A tryptophan lies on a β-strand of our target, a GNAT family N-acetyltransferase, in a site made of strands, loops and a helical flank. Here we compare variants of a 76-residue minibinder against that site. All structures and binding effects are computed, not measured.

Target sequence: MNYEIDLDPTDADINEIRQGLVEHNRPFLGAVRHDKVAFYVTEQGKKKAGITAEIIGDWLSIQFLWVDSSIRGTGIGSELLSRVESHAQEVGCHSVLLDTFSFQAKAFYEKHGYQCHMTLENYPSNHSKHYFTKRLV

Starting binder: MDMFDELDELLSGVNPEVAERHREMRARGEPDVRTIQDLIADALAEPDPSATPEAKFALLLFLKWLMRNFFSESSQ

Here is the predicted structure of the unmutated complex.
């Protein structure tokens, strides 16, 4: 039995370890869907805004929401959020989960009915991280 | 102690009524993953007024762990 250090692991090596964990957990947790969804706003072939998320079981997990500074304040972020939530509800999700690093984003999500459960202060140093959920049904 | 014992404690910290539902379901057979997702959603949507941010965060971290450790279904 050898214990080897690797200071520059590849994604393939990391994934091999991840797959071992996944296989261990499978008998206890079973299989649930894992789908991806995104909505984009594109102008002349260039993305100007978008939202990306994944569906795991009956939850939507929002990864990223971005609106280019040139079109902020036009309601595009709210529209993207509404579209991904509607899609999630159509396919049977009942809840949404996300975390975000912005005070401005906190007010945005609270305006759209999200509940903030925890804020990590000074993470990193001069910022906060907020953890949100929302019930869709 | 197993995963379901930990879930009982986590739910109790956020919504004792939901924790009681989980214990009742366990007594009749272990709940499946979708049922666990439903219980967590209920607890976080209507947390007990005494629930601390730390208790809610611990339950949310359990949910995130649960979601990361699932196998994907094959698409058709």
């Amino acid at each position: 039995m050898n214990y080897e250090i690797d200071l520059d692991p590849t994604d393939a090596d990391i994934n091999e370890i991840r797959q071992g964990l996944v296989e261990h957990n499978r008998p206890f947790l079973g299989a649930v869907r894992h789908d991806k969804v995104a909505f984009y706003v594109t102008e002349q072939g260039k993305k100007k805004a978008g939202i990306t998320a994944e569906i795991i079981g009956d939850w939507l997990s929002i990864q990223f929401l971005w609106v280019d500074s040139s079109i902020r304040g036009t309601g595009i972020g709210s529209e993207l959020l509404s579209r991904v939530e509607s899609h999630a509800q159509e396919v049977g999700c009942h809840s949404v989960l996300l975390d975000t690093f912005s005070f401005q984003a906190k007010a945005f999500y609270e305006k759209h009915g999200y509940q903030c459960h925890m804020t990590l202060e000074n993470y990193p140093s001069n910022h906060s991280k907020h953890y949100f959920t929302k019930r869709l049904v | 102690m197993d995963m379901f014992d930990e879930l009982d404690e986590l739910l109790s910290g956020v919504n004792p009524e939901v924790a009681e539902r989980h214990r009742e379901m366990r007594a009749r057979g272990e709940p499946d993953v979708r049922t666990i997702q439903d219980l967590i959603a209920d607890a976080l949507a209507e947390p007990d007024p005494s629930a601390t941010p730390e208790a809610k965060f611990a339950l949310l971290l359990f949910l995130k762990w649960l979601m990361r450790n699932f196998f994907s279904e094959s698409s058709q």

Each step makes one mutation in the binder and is judged against the best design so far.

## Step 1: Ala45→Ile

Q: How does Ala45→Ile, in helix 3, affect complex formation?

A: Complex formation is predicted to be strongly disfavoured. The alanine's backbone hydrogen-bonds to target Gln115, while the isoleucine variant cannot be placed reliably. A branched side chain may not fit here, and alanine stays.

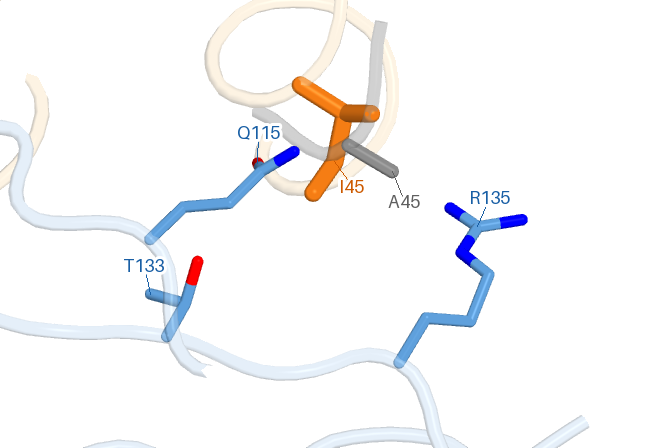
Ala45→Ile, with the old side chain in gray, the new in orange, and target Gln115, Thr133 and Arg135 in blue. Dashes in these pictures mark polar contacts in a single prediction; the description keeps to bonds found in a majority of the models.

## Step 2: Lys56→Arg

Q: What happens to binding with Lys56→Arg, in helix 4?

A: Predicted binding increases, and we keep the mutation. Either side chain rests against target His117. Arginine's flat guanidinium group may suit that ring better, though the contacts alone don't explain the gain.

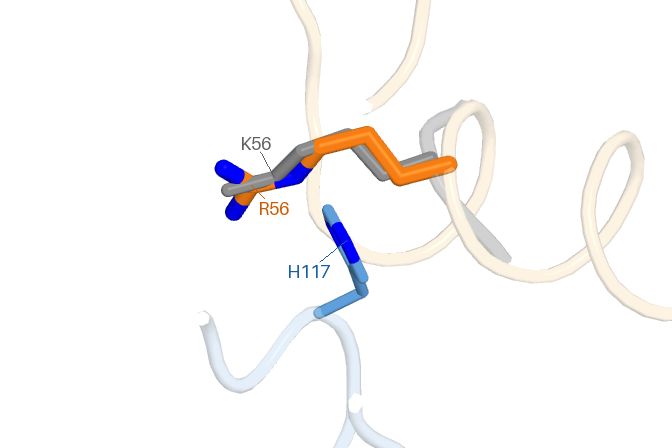
Lys56→Arg beside target His117.

## Step 3: Phe71→Ala

Q: Is binding preserved, improved or reduced by Phe71→Ala, in the binder's strand?

A: Improved, by prediction, so alanine carries forward. Phenylalanine touches target Arg18 and His34, and alanine retains only His34. However, binder Asn69 now reaches target Arg18, and binder Phe70 meets target Val22. Removing the ring may let this segment settle.

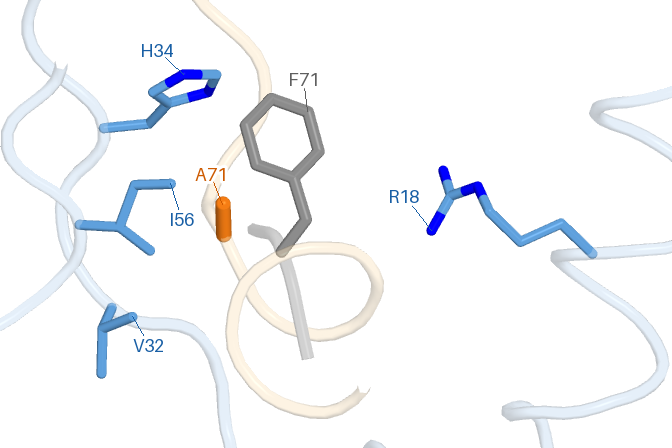
Phe71→Ala among target Arg18, Val32, His34 and Ile56.

## Step 4: Asp38→Ser

Q: Does Asp38→Ser, in helix 3, belong in an affinity-maturation round?

A: Yes, it is predicted to boost binding, and we keep it. Aspartate hydrogen-bonds to target His94 but sits near the target's negative Asp58. Serine only grazes His94, so relief from charge repulsion probably outweighs the lost bond.

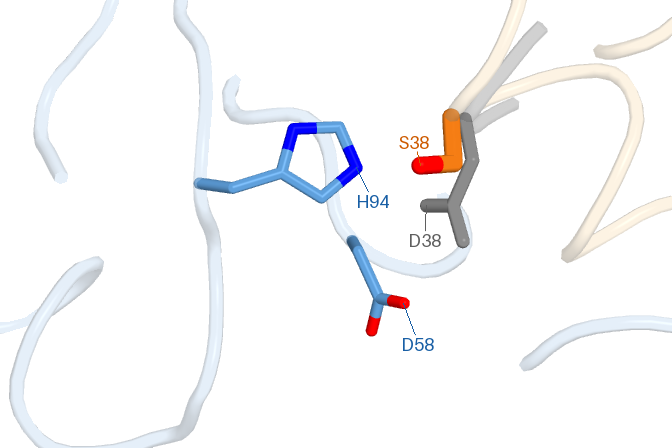
Asp38→Ser near target Asp58 and His94.

## Step 5: Phe70→His

Q: What does Phe70→His, at the end of helix 4, do to complex formation?

A: It is predicted to disfavour it, so phenylalanine remains. That residue lies against target Asn25 and Leu29 and pairs backbones with target Val32. Histidine merely touches Val32, and binder Ser72 loses its own backbone bond there. The more polar ring may anchor the adjoining strand less well.

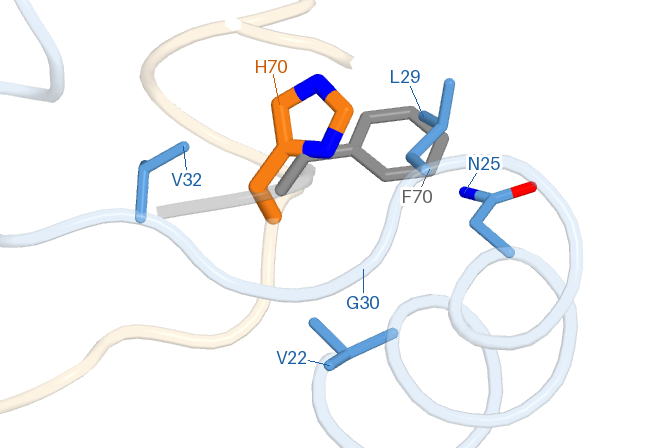
Phe70→His with target Asn25, Leu29 and Val32.

## Step 6: Leu60→Ser

Q: How does binding respond to Leu60→Ser, in helix 4?

A: Predicted binding falls sharply, and serine is dropped. Leucine presses against target Tyr131, whereas serine just brushes target His117. Binder Phe57 also loses target Leu120 and Tyr131, suggesting that a small polar residue leaves this hydrophobic patch underfilled.

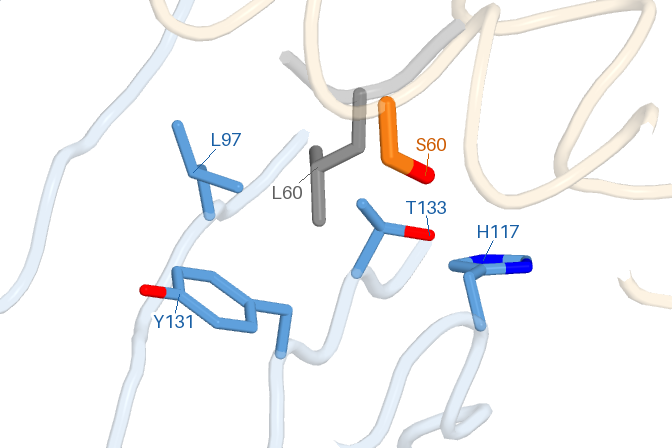
Leu60→Ser facing target Leu97, His117, Tyr131 and Thr133.

## Step 7: Phe57→His

Q: Does Phe57→His, in helix 4, preserve, improve or reduce binding?

A: Modelled binding is roughly preserved. Both rings contact target Met118, Leu120 and Tyr131, so a flat shape may matter more here than hydrophobicity. With no clear gain, phenylalanine stays.

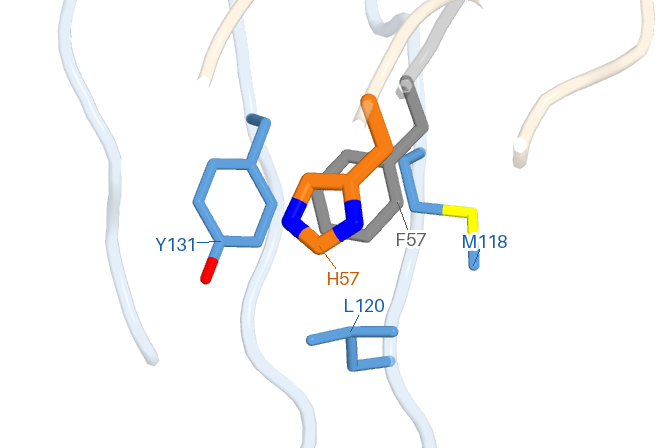
Phe57→His against target Met118, Leu120 and Tyr131.

## Step 8: Leu63→Tyr

Q: Should Leu63→Tyr, in helix 4, go into affinity maturation?

A: No, it is predicted to undermine binding badly. Tyrosine keeps leucine's contact with target Trp59 and adds target Leu97, but binder Met67 loses its hold on those same residues. The larger ring seems to displace its neighbour.

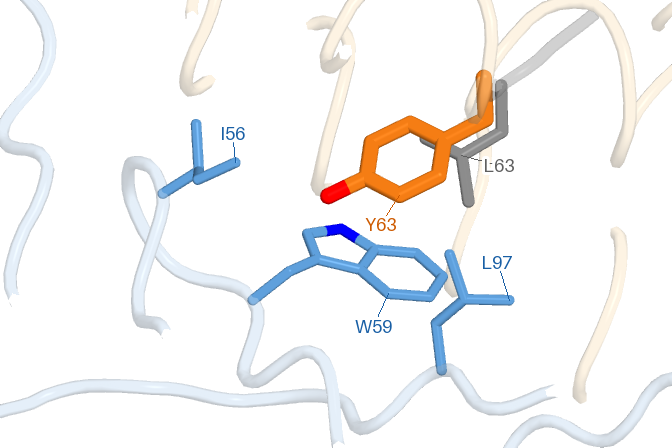
Leu63→Tyr beside target Ile56, Trp59 and Leu97.

## Step 9: Gln37→Val

Q: How does complex formation fare with Gln37→Val, in helix 3?

A: It is predicted to be heavily disfavoured, so glutamine stays. Gln37 hydrogen-bonds to the backbone of target Ile56 and Asp58, and both leans on target Trp59 and shares a backbone hydrogen bond with it. Valine keeps only the packing, which points to the missing bonds as the cost.

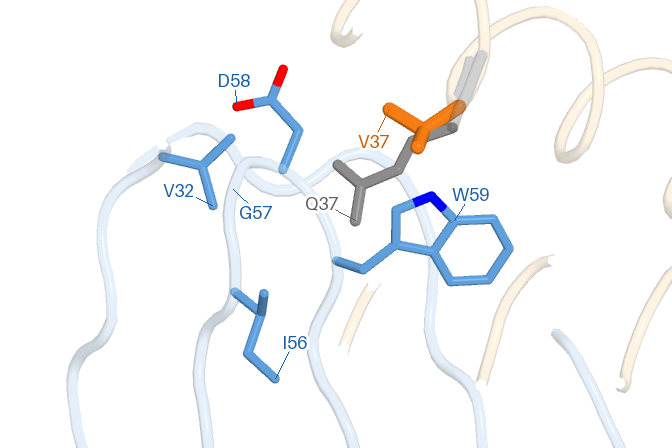
Gln37→Val with target Ile56, Asp58 and Trp59.

## Step 10: Ala41→Leu

Q: If Ala41→Leu goes into helix 3, what happens to binding?

A: Computed binding drops steeply, and leucine is set aside. Alanine sits directly against target Trp59, and the variant yields no trustworthy bound arrangement. There is probably room for little more than a methyl group.

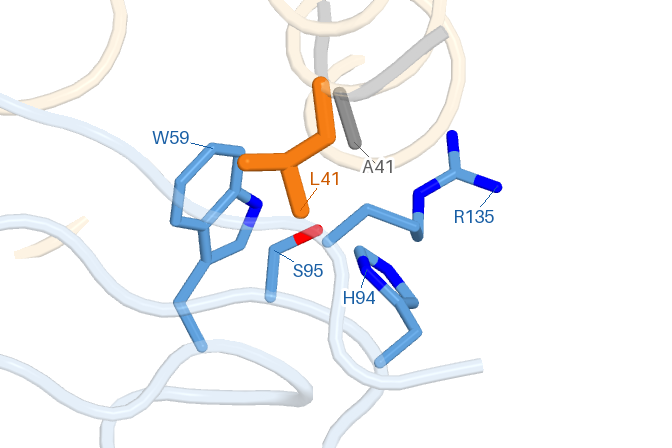
Ala41→Leu laid onto the earlier design's pose, with target Trp59, His94, Ser95 and Arg135.

## Step 11: Ser38→Gln

Q: Is binding preserved, improved or reduced after Ser38→Gln?

A: Preserved, according to the prediction, and serine remains. Glutamine restores a hydrogen bond to target His94, which serine hardly reaches, without clear benefit. This supports the idea that losing the negative charge is what counts in step 4.

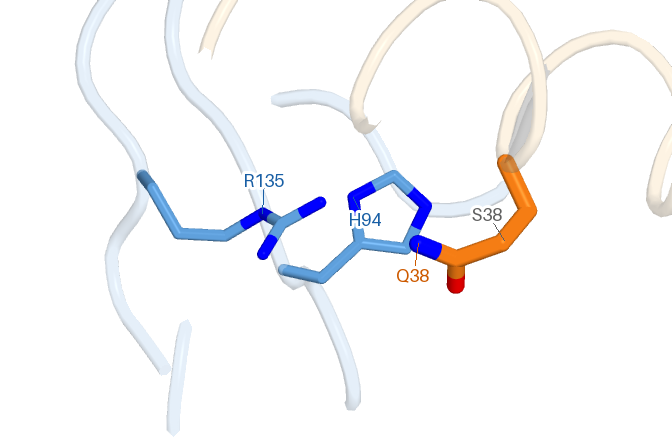
Ser38→Gln near target His94 and Arg135.

## Step 12: Asp32→Glu

Q: Is Asp32→Glu, in the loop before helix 3, one for affinity maturation?

A: No, it is expected to weaken binding. Aspartate skims target Leu29, and glutamate finds no lasting partner. Farther away, binder Phe70 loses its backbone bond to target Val32, but the local contacts offer little explanation.

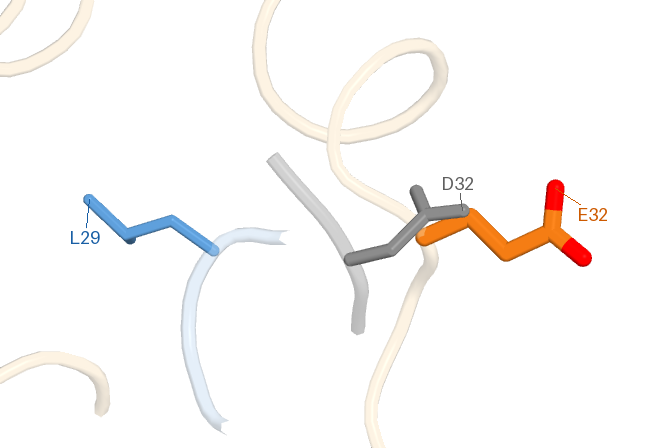
Asp32→Glu beside target Leu29.

## Step 13: Leu60→Ile

Q: What does Leu60→Ile mean for complex formation?

A: Complex formation is predicted to be favoured, making this the best design so far. Isoleucine keeps leucine's contact with target Tyr131 and adds target His117. Unlike serine, it preserves hydrophobic bulk, and its different branching appears to fit the patch better.

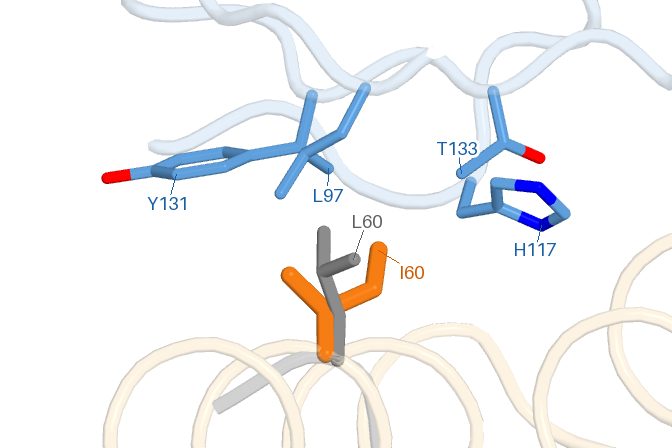
Leu60→Ile facing target Leu97, His117, Tyr131 and Thr133.

## Step 14: Asp32→Ile

Q: Back in the loop, what happens to binding with Asp32→Ile?

A: Predicted binding decreases greatly, so aspartate stays. A faint contact with target Leu29 gives way to one with target Phe28. Binder Val33 loses its backbone bond to Leu29, and binder Ile36 its packing there. Since glutamate also fares worse, aspartate may act indirectly by shaping the start of helix 3.

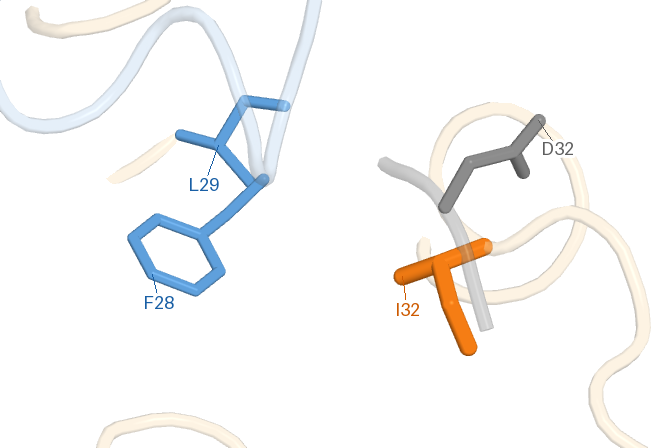
Asp32→Ile near target Phe28 and Leu29.

## Step 15: Ser72→Asp

Q: Does Ser72→Asp, in the strand, leave binding preserved, improved or reduced?

A: Predicted binding is about the same, and we retain serine. Its hydrogen bond to target Arg26 becomes a salt bridge, but aspartate sits near the target's negative Glu23 and loses the backbone pairing with target His34. These effects plausibly cancel.

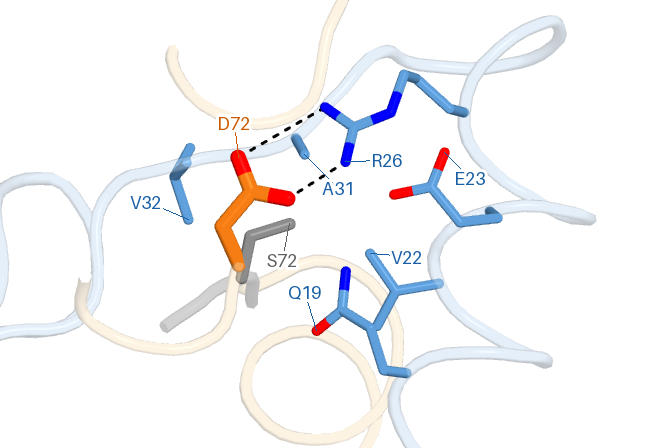
Ser72→Asp among target Gln19, Glu23, Arg26 and Val32.

## Step 16: Gln37→Trp

Q: Should affinity maturation include Gln37→Trp?

A: No, it is predicted to damage binding severely. Tryptophan contacts target Ile56 and Trp59 and keeps the backbone bond with Trp59, but loses glutamine's bonds to the backbone of target Ile56 and Asp58. As with valine, packing seems a poor substitute.

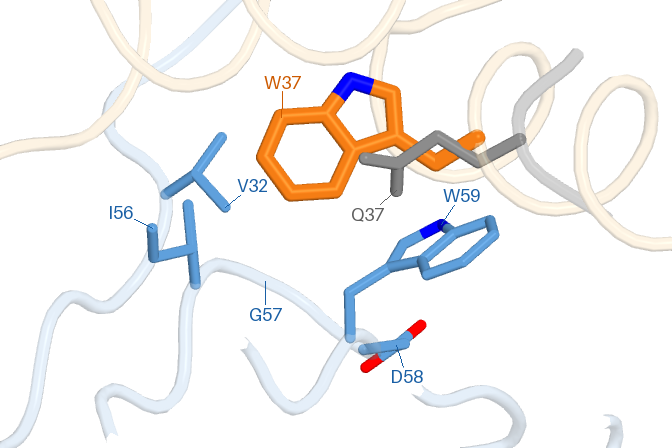
Gln37→Trp with target Ile56, Asp58 and Trp59.

## What this target wants

The best design overall combines Lys56→Arg/Phe71→Ala/Asp38→Ser/Leu60→Ile and is predicted to bind far better than the start, with a confidently modelled interface.

Final binder: MDMFDELDELLSGVNPEVAERHREMRARGEPDVRTIQSLIADALAEPDPSATPEARFALILFLKWLMRNFASESSQ

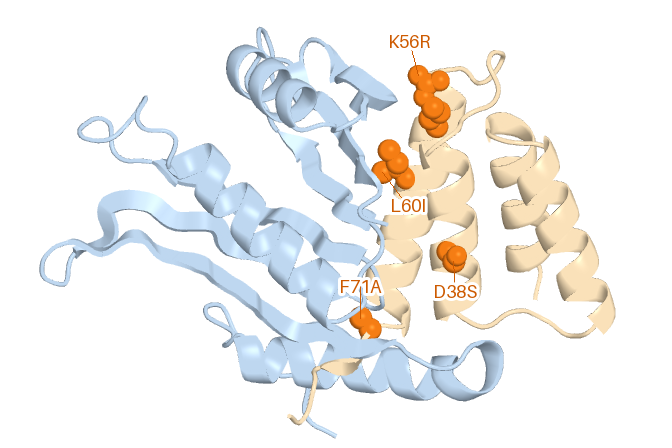
The final complex, with the target pale blue, the binder pale orange, and side chains that differ from the start as orange spheres.

The predictions favour a close fit around target Trp59. The binder supplies glutamine at 37 to bond with the target's backbone, a small alanine at 41, and Leu63 and Met67 for packing. Toward target His117 and Tyr131, it does best with arginine at 56, a ring at 57 and a hydrophobic residue at 60, preferably isoleucine.

Where the binder's strand pairs with target Val32 and His34, the predictions favour phenylalanine at 70 followed by a small residue at 71, with serine or aspartate at 72. Binder position 38 is best left neutral beside target Asp58. Binder Arg34, Asp42 and Lys64 form salt bridges with target Asp58, Arg135 and Asp99 respectively, though no step tests them.

The binder changes to avoid, by these predictions, are extra bulk at 41, 45 or 63, a small polar residue at 60, and hydrophobic replacements for Gln37. Asp32 is also worth keeping, even though it scarcely meets the target.